# Shaping a minibinder against ribosomal protein L23a

The target, 60S ribosomal protein L23a from amniotes (possibly one domain of it): MKMIEDKNTLVFIVDVKANKHQIKQAVKKLYDIDVAKVNTLIRPDGEKKVYVCLAPDSDALDVADKIGII

The starting design, a 94-residue minibinder: SPRMERVLRRLLREAKSDIERFIINVLISEVRSGRRSEREIVRNLIRLGTRVAKRNRDHGRIILRIIITLRREAGEVFDDELDRELRRLERLLQ

In silico complex, binder last:
């Protein structure tokens, strides 16, 4: 499963009730990364797809290795 | 398994922090998807808790609480290796 859409974006699948602001703060704190923005999309199956866009200095592939749970 | 998902949904209702809610929401999605075994999900959670605890002990304790609840209430996936990793995390957070 790919957790990266391009070199600066991480992808998570979360429950539909997850709050975008809470996700941004949690990801920043948990992974010690600089989050530029968070975009979300509700899937037809009722799950939320979350795109976490990292700052330009960040390497999404390196971060993805650290967050293997996702 | 239905047991792990039920425990996780209860923990989500009881959650008190953004970090706790985010982690539980990811875990619920992982369990429902079946993309990874429950053992692998727990192993990754223990490893995340260890990394987080080295930077912020309070955040590490939030993750540890989730793991301990899973060990107690849905513990069939925990083998000797996972228990050793869990005890290591517990010692780190003493």
């Amino acid at each position: 499963m790919k957790m990266i859409e391009d070199k600066n974006t991480l992808v998570f699948i979360v429950d539909v009730k997850a709050n975008k602001h809470q996700i941004k703060q949690a990801v920043k704190k948990l992974y010690d990364i600089d989050v530029a923005k968070v975009n979300t999309l509700i899937r037809p199956d009722g799950e939320k797809k979350v795109y976490v866009c990292l700052a330009p200095d960040s390497d999404a592939l390196d971060v993805a290795d650290k967050i293997g749970i996702i | 398994s239905p047991r792990m998902e039920r425990v996780l949904r209860r923990l989500l209702r009881e959650a008190k922090s953004d970090i706790e809610r985010f982690i539980i929401n990811v875990l619920i999605s992982e369990v429902r998807s079946g993309r990874r075994s429950e053992r692998e999900i727990v192993r990754n959670l223990i490893r995340l808790g260890t990394r987080v605890a080295k930077r912020n002990r309070d955040h590490g304790r939030i993750i540890l609480r989730i793991i301990i609840t899973l060990r107690r209430e849905a513990g069939e996936v925990f083998d000797d290796e996972l228990d050793r990793e869990l005890r290591r995390l517990e010692r780190l957070l003493q």

The site combined a helical face of the target, including Ala26, Lys29 and Leu30, with a strand spanning Phe12 to Val14 and both ends of the chain. The binder met it mainly with its second and third helices. All structures and outcomes here were computed by a structure prediction model, not measured. Each mutant was made from, and compared with, the best design so far, called the reference. Substitutions always refer to the binder.

## The face around target Lys29 and Leu30

The first mutant, p.Ile23Tyr, replaced a second-helix residue that rested against target Leu30. Predicted binding was reduced, and the model could no longer place the binder reliably. A bulky aromatic ring may not fit where the compact isoleucine sat.

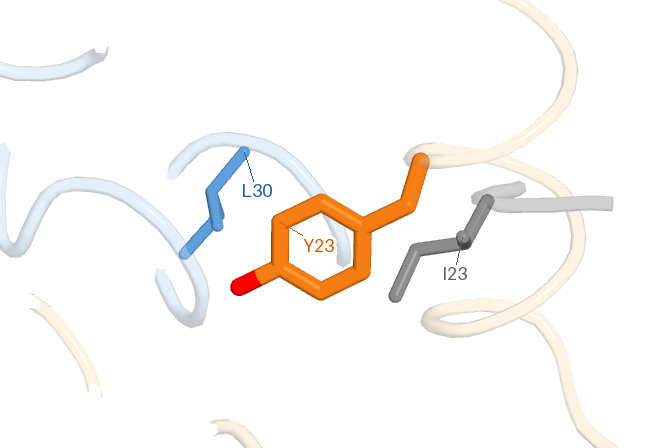
Binder p.Ile23Tyr beside target Leu30, with the old side chain gray, the new one orange and target residues blue. Dashes in these pictures mark polar contacts in a single prediction; the text goes by what most predictions agree on, which may be fewer bonds.

In the fourth helix, p.His59Thr changed a histidine that lay against target Lys29. This was predicted to be beneficial and became the reference. Threonine only grazed target Lys29 and Leu30, while binder Asp18 gained a hydrogen bond to target Gln22, and binder Glu30 one to the backbone of target Met1. Binder Arg9 lost its salt bridge to target Asp15. The smaller side chain perhaps let the binder settle differently.

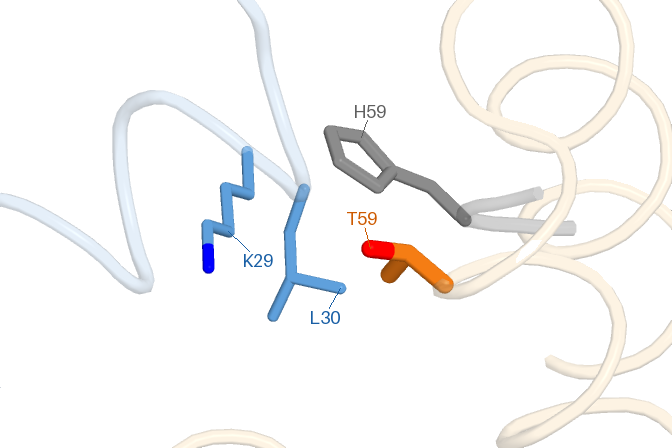
Binder p.His59Thr near target Lys29 and Leu30.

The next mutant combined p.Pro2Gly, p.Lys16Thr, p.Asn25Met and p.Thr59Ile. Binder Pro2 and Lys16 had no lasting target contact, Asn25 lay against target Val14, and Thr59 brushed target Lys29 and Leu30. It was less likely to bind, by the model. No dependable pose emerged, and the loss could not be assigned to any one substitution.

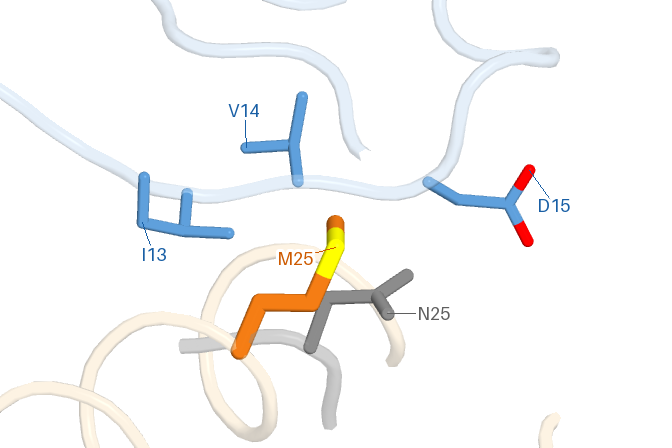
Binder p.Asn25Met with target Ile13, Val14 and Asp15.

The substitution p.Asn56Asp altered a loop residue with no consistent target contact. Predicted binding was improved, and the mutant was carried forward. Aspartate just reached target Lys29, whose positive charge plausibly suited it, although no salt bridge appeared. Elsewhere, binder Val26 and Leu27 came to rest on target Ile70, while binder Arg36 lost its hold there.

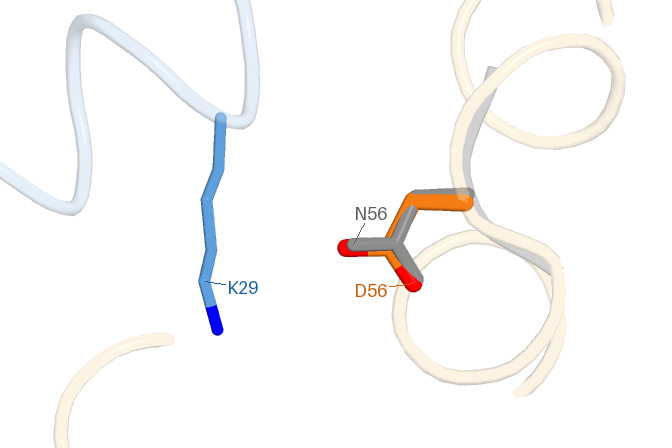
Binder p.Asn56Asp near target Lys29.

At the same position, p.Asp56Val exchanged that aspartate, at the fringe of target Lys29, for a hydrophobic residue. The mutant was inferior by the score. Valine skimmed the lysine too, but packing elsewhere on target Ile13, Leu30 and Ile70 was reduced. Aspartate had now outperformed two uncharged residues, consistent with a useful electrostatic attraction.

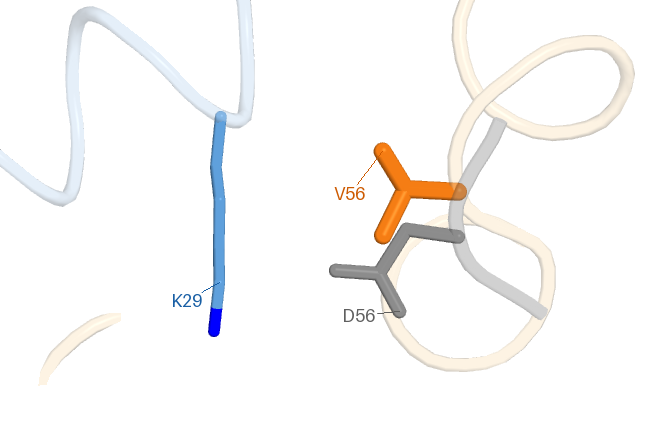
Binder p.Asp56Val near target Lys29.

## The target's strand and chain ends

Back in the second helix, p.Val26Glu replaced a valine that packed against target Ile70. It was predicted to be neutral and was not kept. Glutamate hydrogen-bonded to the backbone of target Met1 and Ile13 and leaned on target Phe12. Those bonds may only have repaid the cost of taking a charged group out of water.

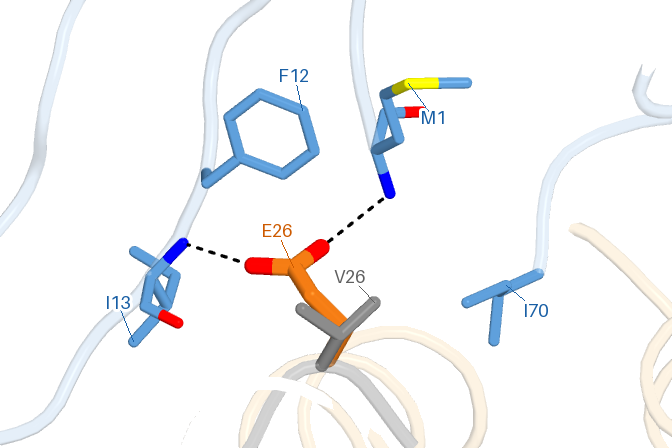
Binder p.Val26Glu among target Met1, Phe12, Ile13 and Ile70.

One helical turn along, p.Glu30Asp shortened the side chain that hydrogen-bonded to the backbone of target Met1. Predicted binding was unchanged, so the reference stood. Aspartate made the same bond, suggesting that either length would serve.

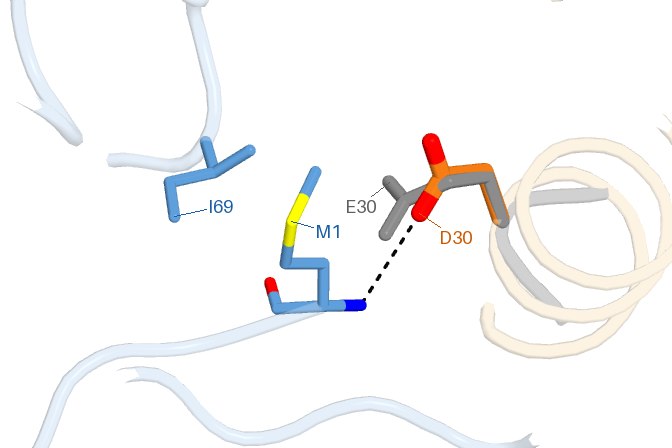
Binder p.Glu30Asp with target Met1 and Ile69.

Then came p.Arg21Leu, p.Asn25Ala, p.Arg36Met and p.Leu45Gln together. Binder Arg21 had formed a salt bridge with target Asp15, Asn25 lay on target Val14, Arg36 grazed target Ile69, and Leu45 packed against target Ile70. The mutant was predicted to bind much more weakly. Leu21 now met target Lys17 and Ala18, and Ala25 met target Asp15, but Met36 and Gln45 made no lasting contact. Losing Arg21's charge pairing and the hydrophobic cover on target Ile70 could both have contributed.

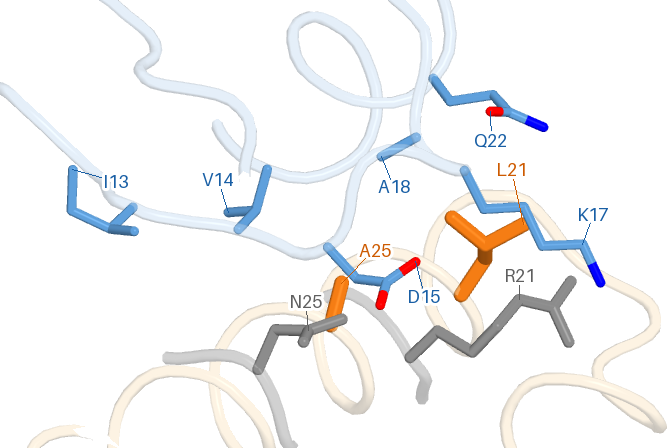
Binder p.Asn25Ala and p.Arg21Leu near target Ile13, Val14, Asp15, Lys17, Ala18 and Gln22.

Another mutant carried p.Asn25Met, p.Glu30Lys, p.Arg35Tyr and p.Ile68Arg. Binder Asn25 had touched target Val14, Glu30 and Arg35 respectively bonded to and brushed target Met1, and Ile68 had no regular partner. The combination was predicted to be strongly deleterious, and the binder's placement became uncertain. Charge reversal at position 30 or a new charge in the fourth helix might have been responsible, but neither was tested alone.

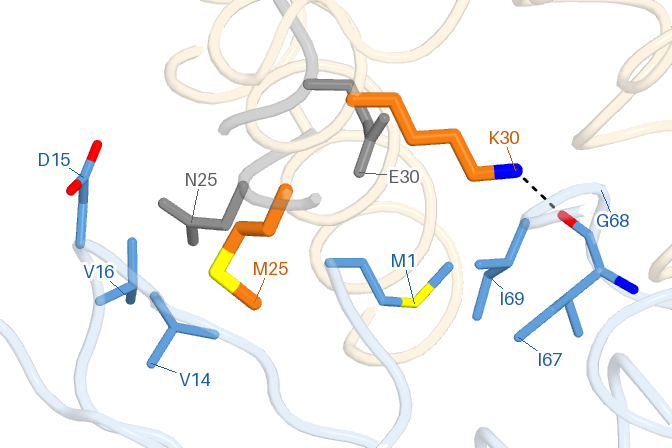
Binder p.Asn25Met and p.Glu30Lys near target Met1, Val14 to Val16, and Ile67 to Ile69.

The set p.Val26Pro, p.Leu27Ile, p.Arg35Tyr and p.Asn44His followed. Binder Val26 and Leu27 had rested on target Ile70, with Arg35 lightly touching target Met1, and Asn44 skimming target Gly68 and Ile69. Predicted binding was greatly reduced. His44 packed more closely on those last two, but Pro26 only grazed target Ile13, Ile27 loosened on target Ile70, and Tyr35 lost contact. Proline interrupts a helix's backbone hydrogen bonds, making it a plausible but unproven cause.

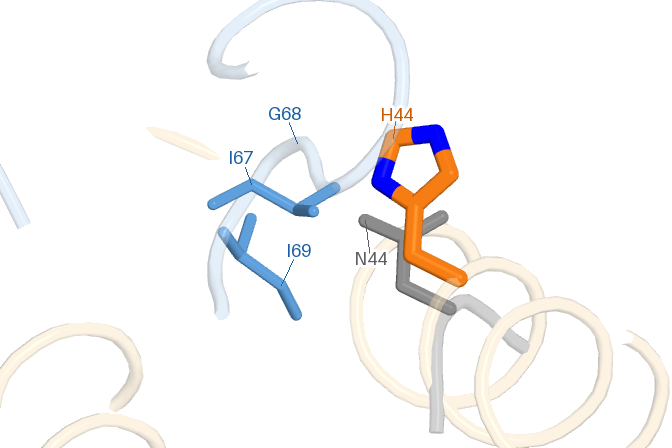
Binder p.Asn44His beside target Ile67, Gly68 and Ile69.

A further mutant joined p.Asn25Gly, p.Glu30Leu, p.Arg35Trp and p.Ile63Glu. The original residues had, in order, packed on target Val14, bonded to target Met1, brushed that methionine and brushed target Leu30. It was inferior by the score. The replacements made only glancing contacts: Gly25 with target Ile13, Leu30 with target Met3, Trp35 with target Met1 and Ile70, and Glu63 with target Leu30. Glycine may have loosened the helix, or glutamate suited its hydrophobic neighbor poorly.

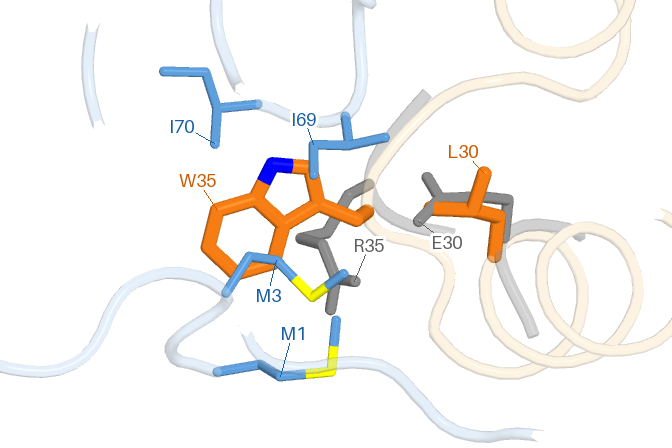
Binder p.Arg35Trp and p.Glu30Leu near target Met1, Met3, Ile69 and Ile70.

On its own, p.Val26Ser put a small polar residue in place of the valine against target Ile70. The mutant was about as likely to bind, by the model, and was set aside. Serine made slight contact with target Phe12 and Ile13, while binder Arg36 and Asn44 gained hydrogen bonds to the backbone of target Gly68. Valine's packing was apparently dispensable.

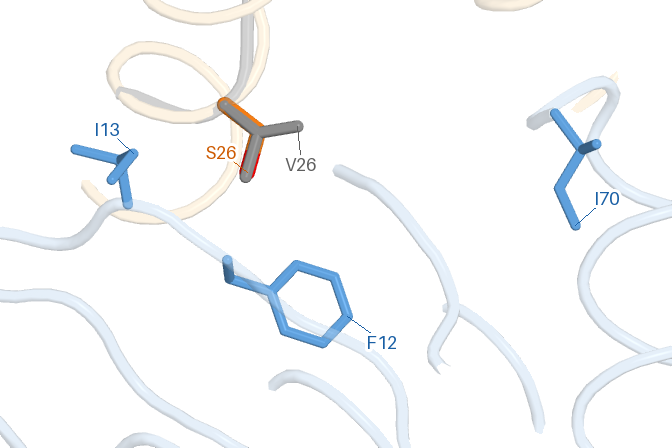
Binder p.Val26Ser with target Phe12, Ile13 and Ile70.

Next, p.Glu30Asn, p.Arg35Val, p.Leu48Ala and p.Asp56Glu were combined. Binder Glu30 and Arg35 had contacted target Met1, Asp56 just reached target Lys29, and Leu48, in the third helix, packed against target Leu30, Tyr31 and Ile70. The mutant was far less likely to bind, by the model, which found no reliable arrangement. Trimming Leu48 could have left a hydrophobic cavity, though the other substitutions may have shared the blame.

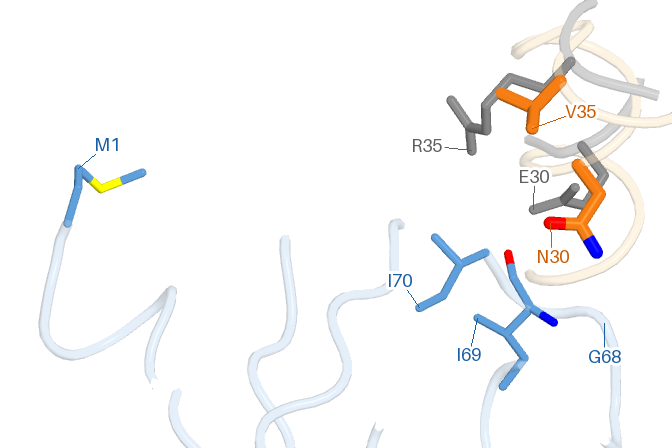
Binder p.Glu30Asn and p.Arg35Val near target Met1, Gly68, Ile69 and Ile70.

## The rim at target Gln22, Met1 and Asp32

At the start of the second helix, p.Asp18Asn removed the charge from a residue that packed against target Gln22 and hydrogen-bonded to it. The mutant was predicted to bind more tightly and became the reference. Asparagine kept the packing but not the hydrogen bond, and binder Val26 and Leu27 slipped off target Ile70. These contacts did not explain the gain.

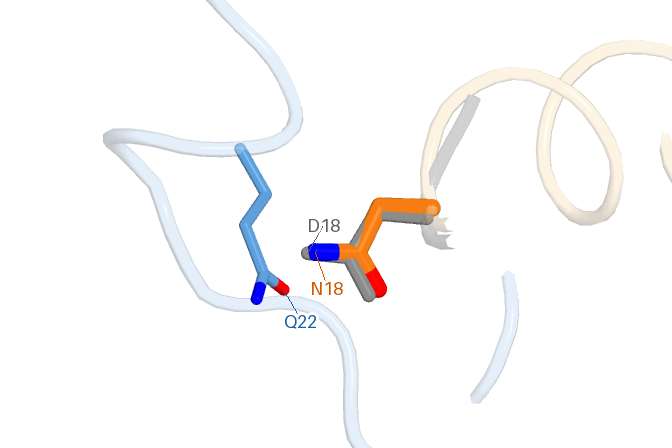
Binder p.Asp18Asn beside target Gln22.

In this background p.Val26Glu was tried again, with the valine now resting on target Phe12. Predicted binding was again unchanged, and valine stayed. Glutamate bonded to the backbone of target Met1 and Ile13 and packed on target Phe12 and Ile70. Once more, extra contacts alone brought no advantage.

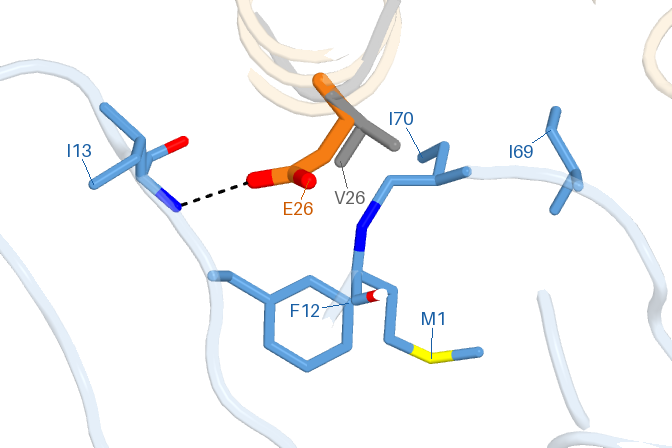
Binder p.Val26Glu among target Met1, Phe12, Ile13, Ile69 and Ile70.

In the third helix, p.Arg55Tyr replaced an arginine that hydrogen-bonded to the backbone of target Lys29 and Leu30 and lay against target Asp32. It was predicted to be highly deleterious. Tyrosine retained those contacts and added a bond to the backbone of target Asp32, so contacts alone could not account for the drop. Arginine's positive charge probably suited the acidic residue and the carbonyls at the end of the target's helix.

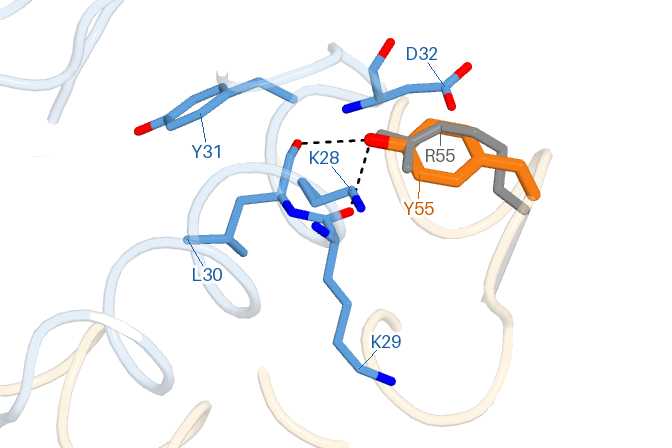
Binder p.Arg55Tyr beside target Lys28, Lys29, Leu30, Tyr31 and Asp32.

## Along the target's strand

The substitutions p.Asn25Met, p.Val26Glu, p.Ile41Leu and p.Lys54Phe were made together. Binder Asn25 had packed on target Val14, and Val26 on target Phe12, while Ile41 and Lys54, in the third helix, had no persistent contact. The mutant was superior by the score and became the reference.

Binder Met25 stretched across target Ile13, Val14 and Asp15, and Glu26 repeated its backbone bonds. Leu41 grazed target Ile70, Phe54 stayed clear, and binder Arg32 gained a salt bridge to target Glu47. Methionine's flexible, nonpolar chain may have suited the strand, but it had also appeared in two losing mutants, and no single substitution could be credited.

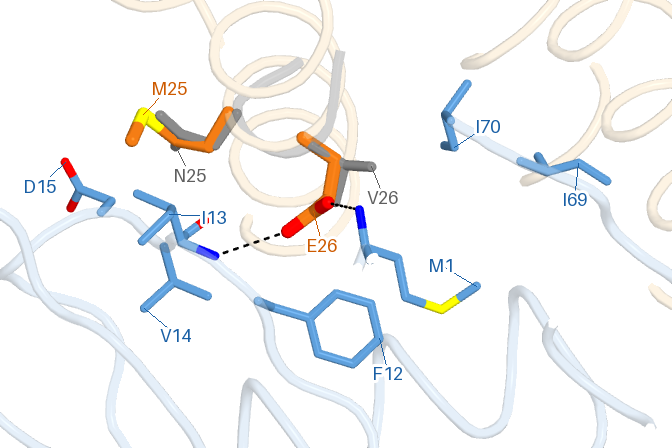
Binder p.Val26Glu and p.Asn25Met near target Met1, Phe12 to Asp15, Ile69 and Ile70.

The substitution p.Glu30Leu then removed the glutamate that bonded to the backbone of target Met1 and packed on target Ile70. It was predicted to be neutral and was not adopted. Leucine only brushed target Met1, while binder Glu26 packed against that residue and binder Arg36 bonded to the backbone of target Ile70. These neighbors may have compensated.

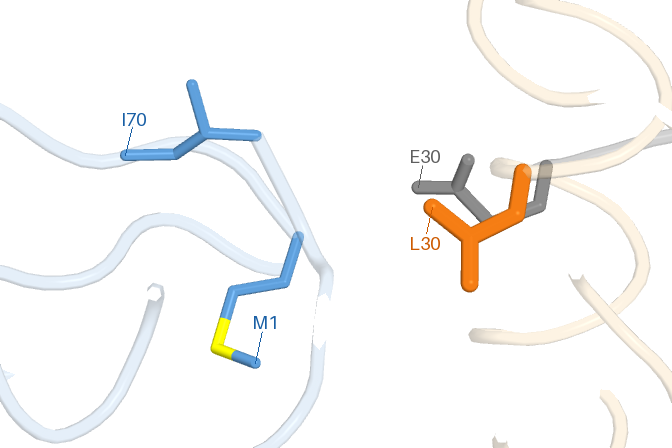
Binder p.Glu30Leu with target Met1 and Ile70.

## The whole interface

The best design carried p.Asp18Asn, p.Asn25Met, p.Val26Glu, p.Ile41Leu, p.Lys54Phe, p.Asn56Asp and p.His59Thr. Its predicted binding was greatly improved over the start, and its interface was modelled with confidence.

Its sequence: SPRMERVLRRLLREAKSNIERFIIMELISEVRSGRRSERELVRNLIRLGTRVAFRDRDTGRIILRIIITLRREAGEVFDDELDRELRRLERLLQ

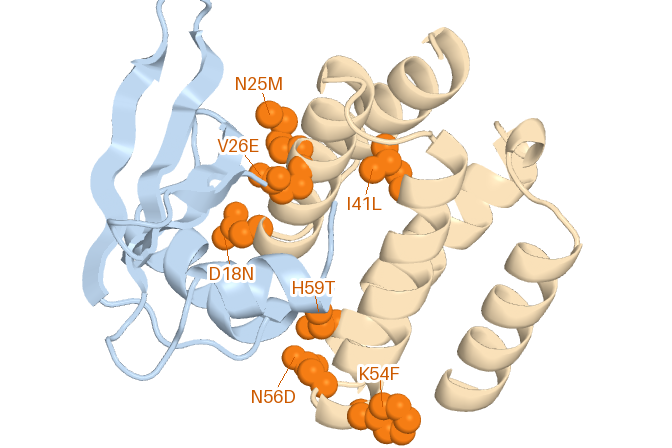
The final complex, with the target pale blue, the binder pale orange and side chains that differ from the start as orange spheres.

The predictions favored a hydrophobic center around target Leu30, supplied by binder Ile19, Phe22, Ile23, Leu48 and Val52, with Phe22 also reaching target Phe12 and Val14. At its edge, they favored positive Arg55 beside target Asp32, negative Asp56 and small Thr59 near target Lys29, and neutral Asn18 against target Gln22.

Along the target's strand, binder Met25 and Glu26 were favored only as part of a combination. Binder position 26 tolerated valine, serine or glutamate, and position 30 glutamate, aspartate or leucine, so additional hydrogen bonds there seemed to matter little.

The predictions argued against tyrosine at binder positions 23 and 55 and valine at 56. More tentatively, since these came in groups, they discouraged proline or glycine within the second helix and the loss of leucine at binder position 45 or 48.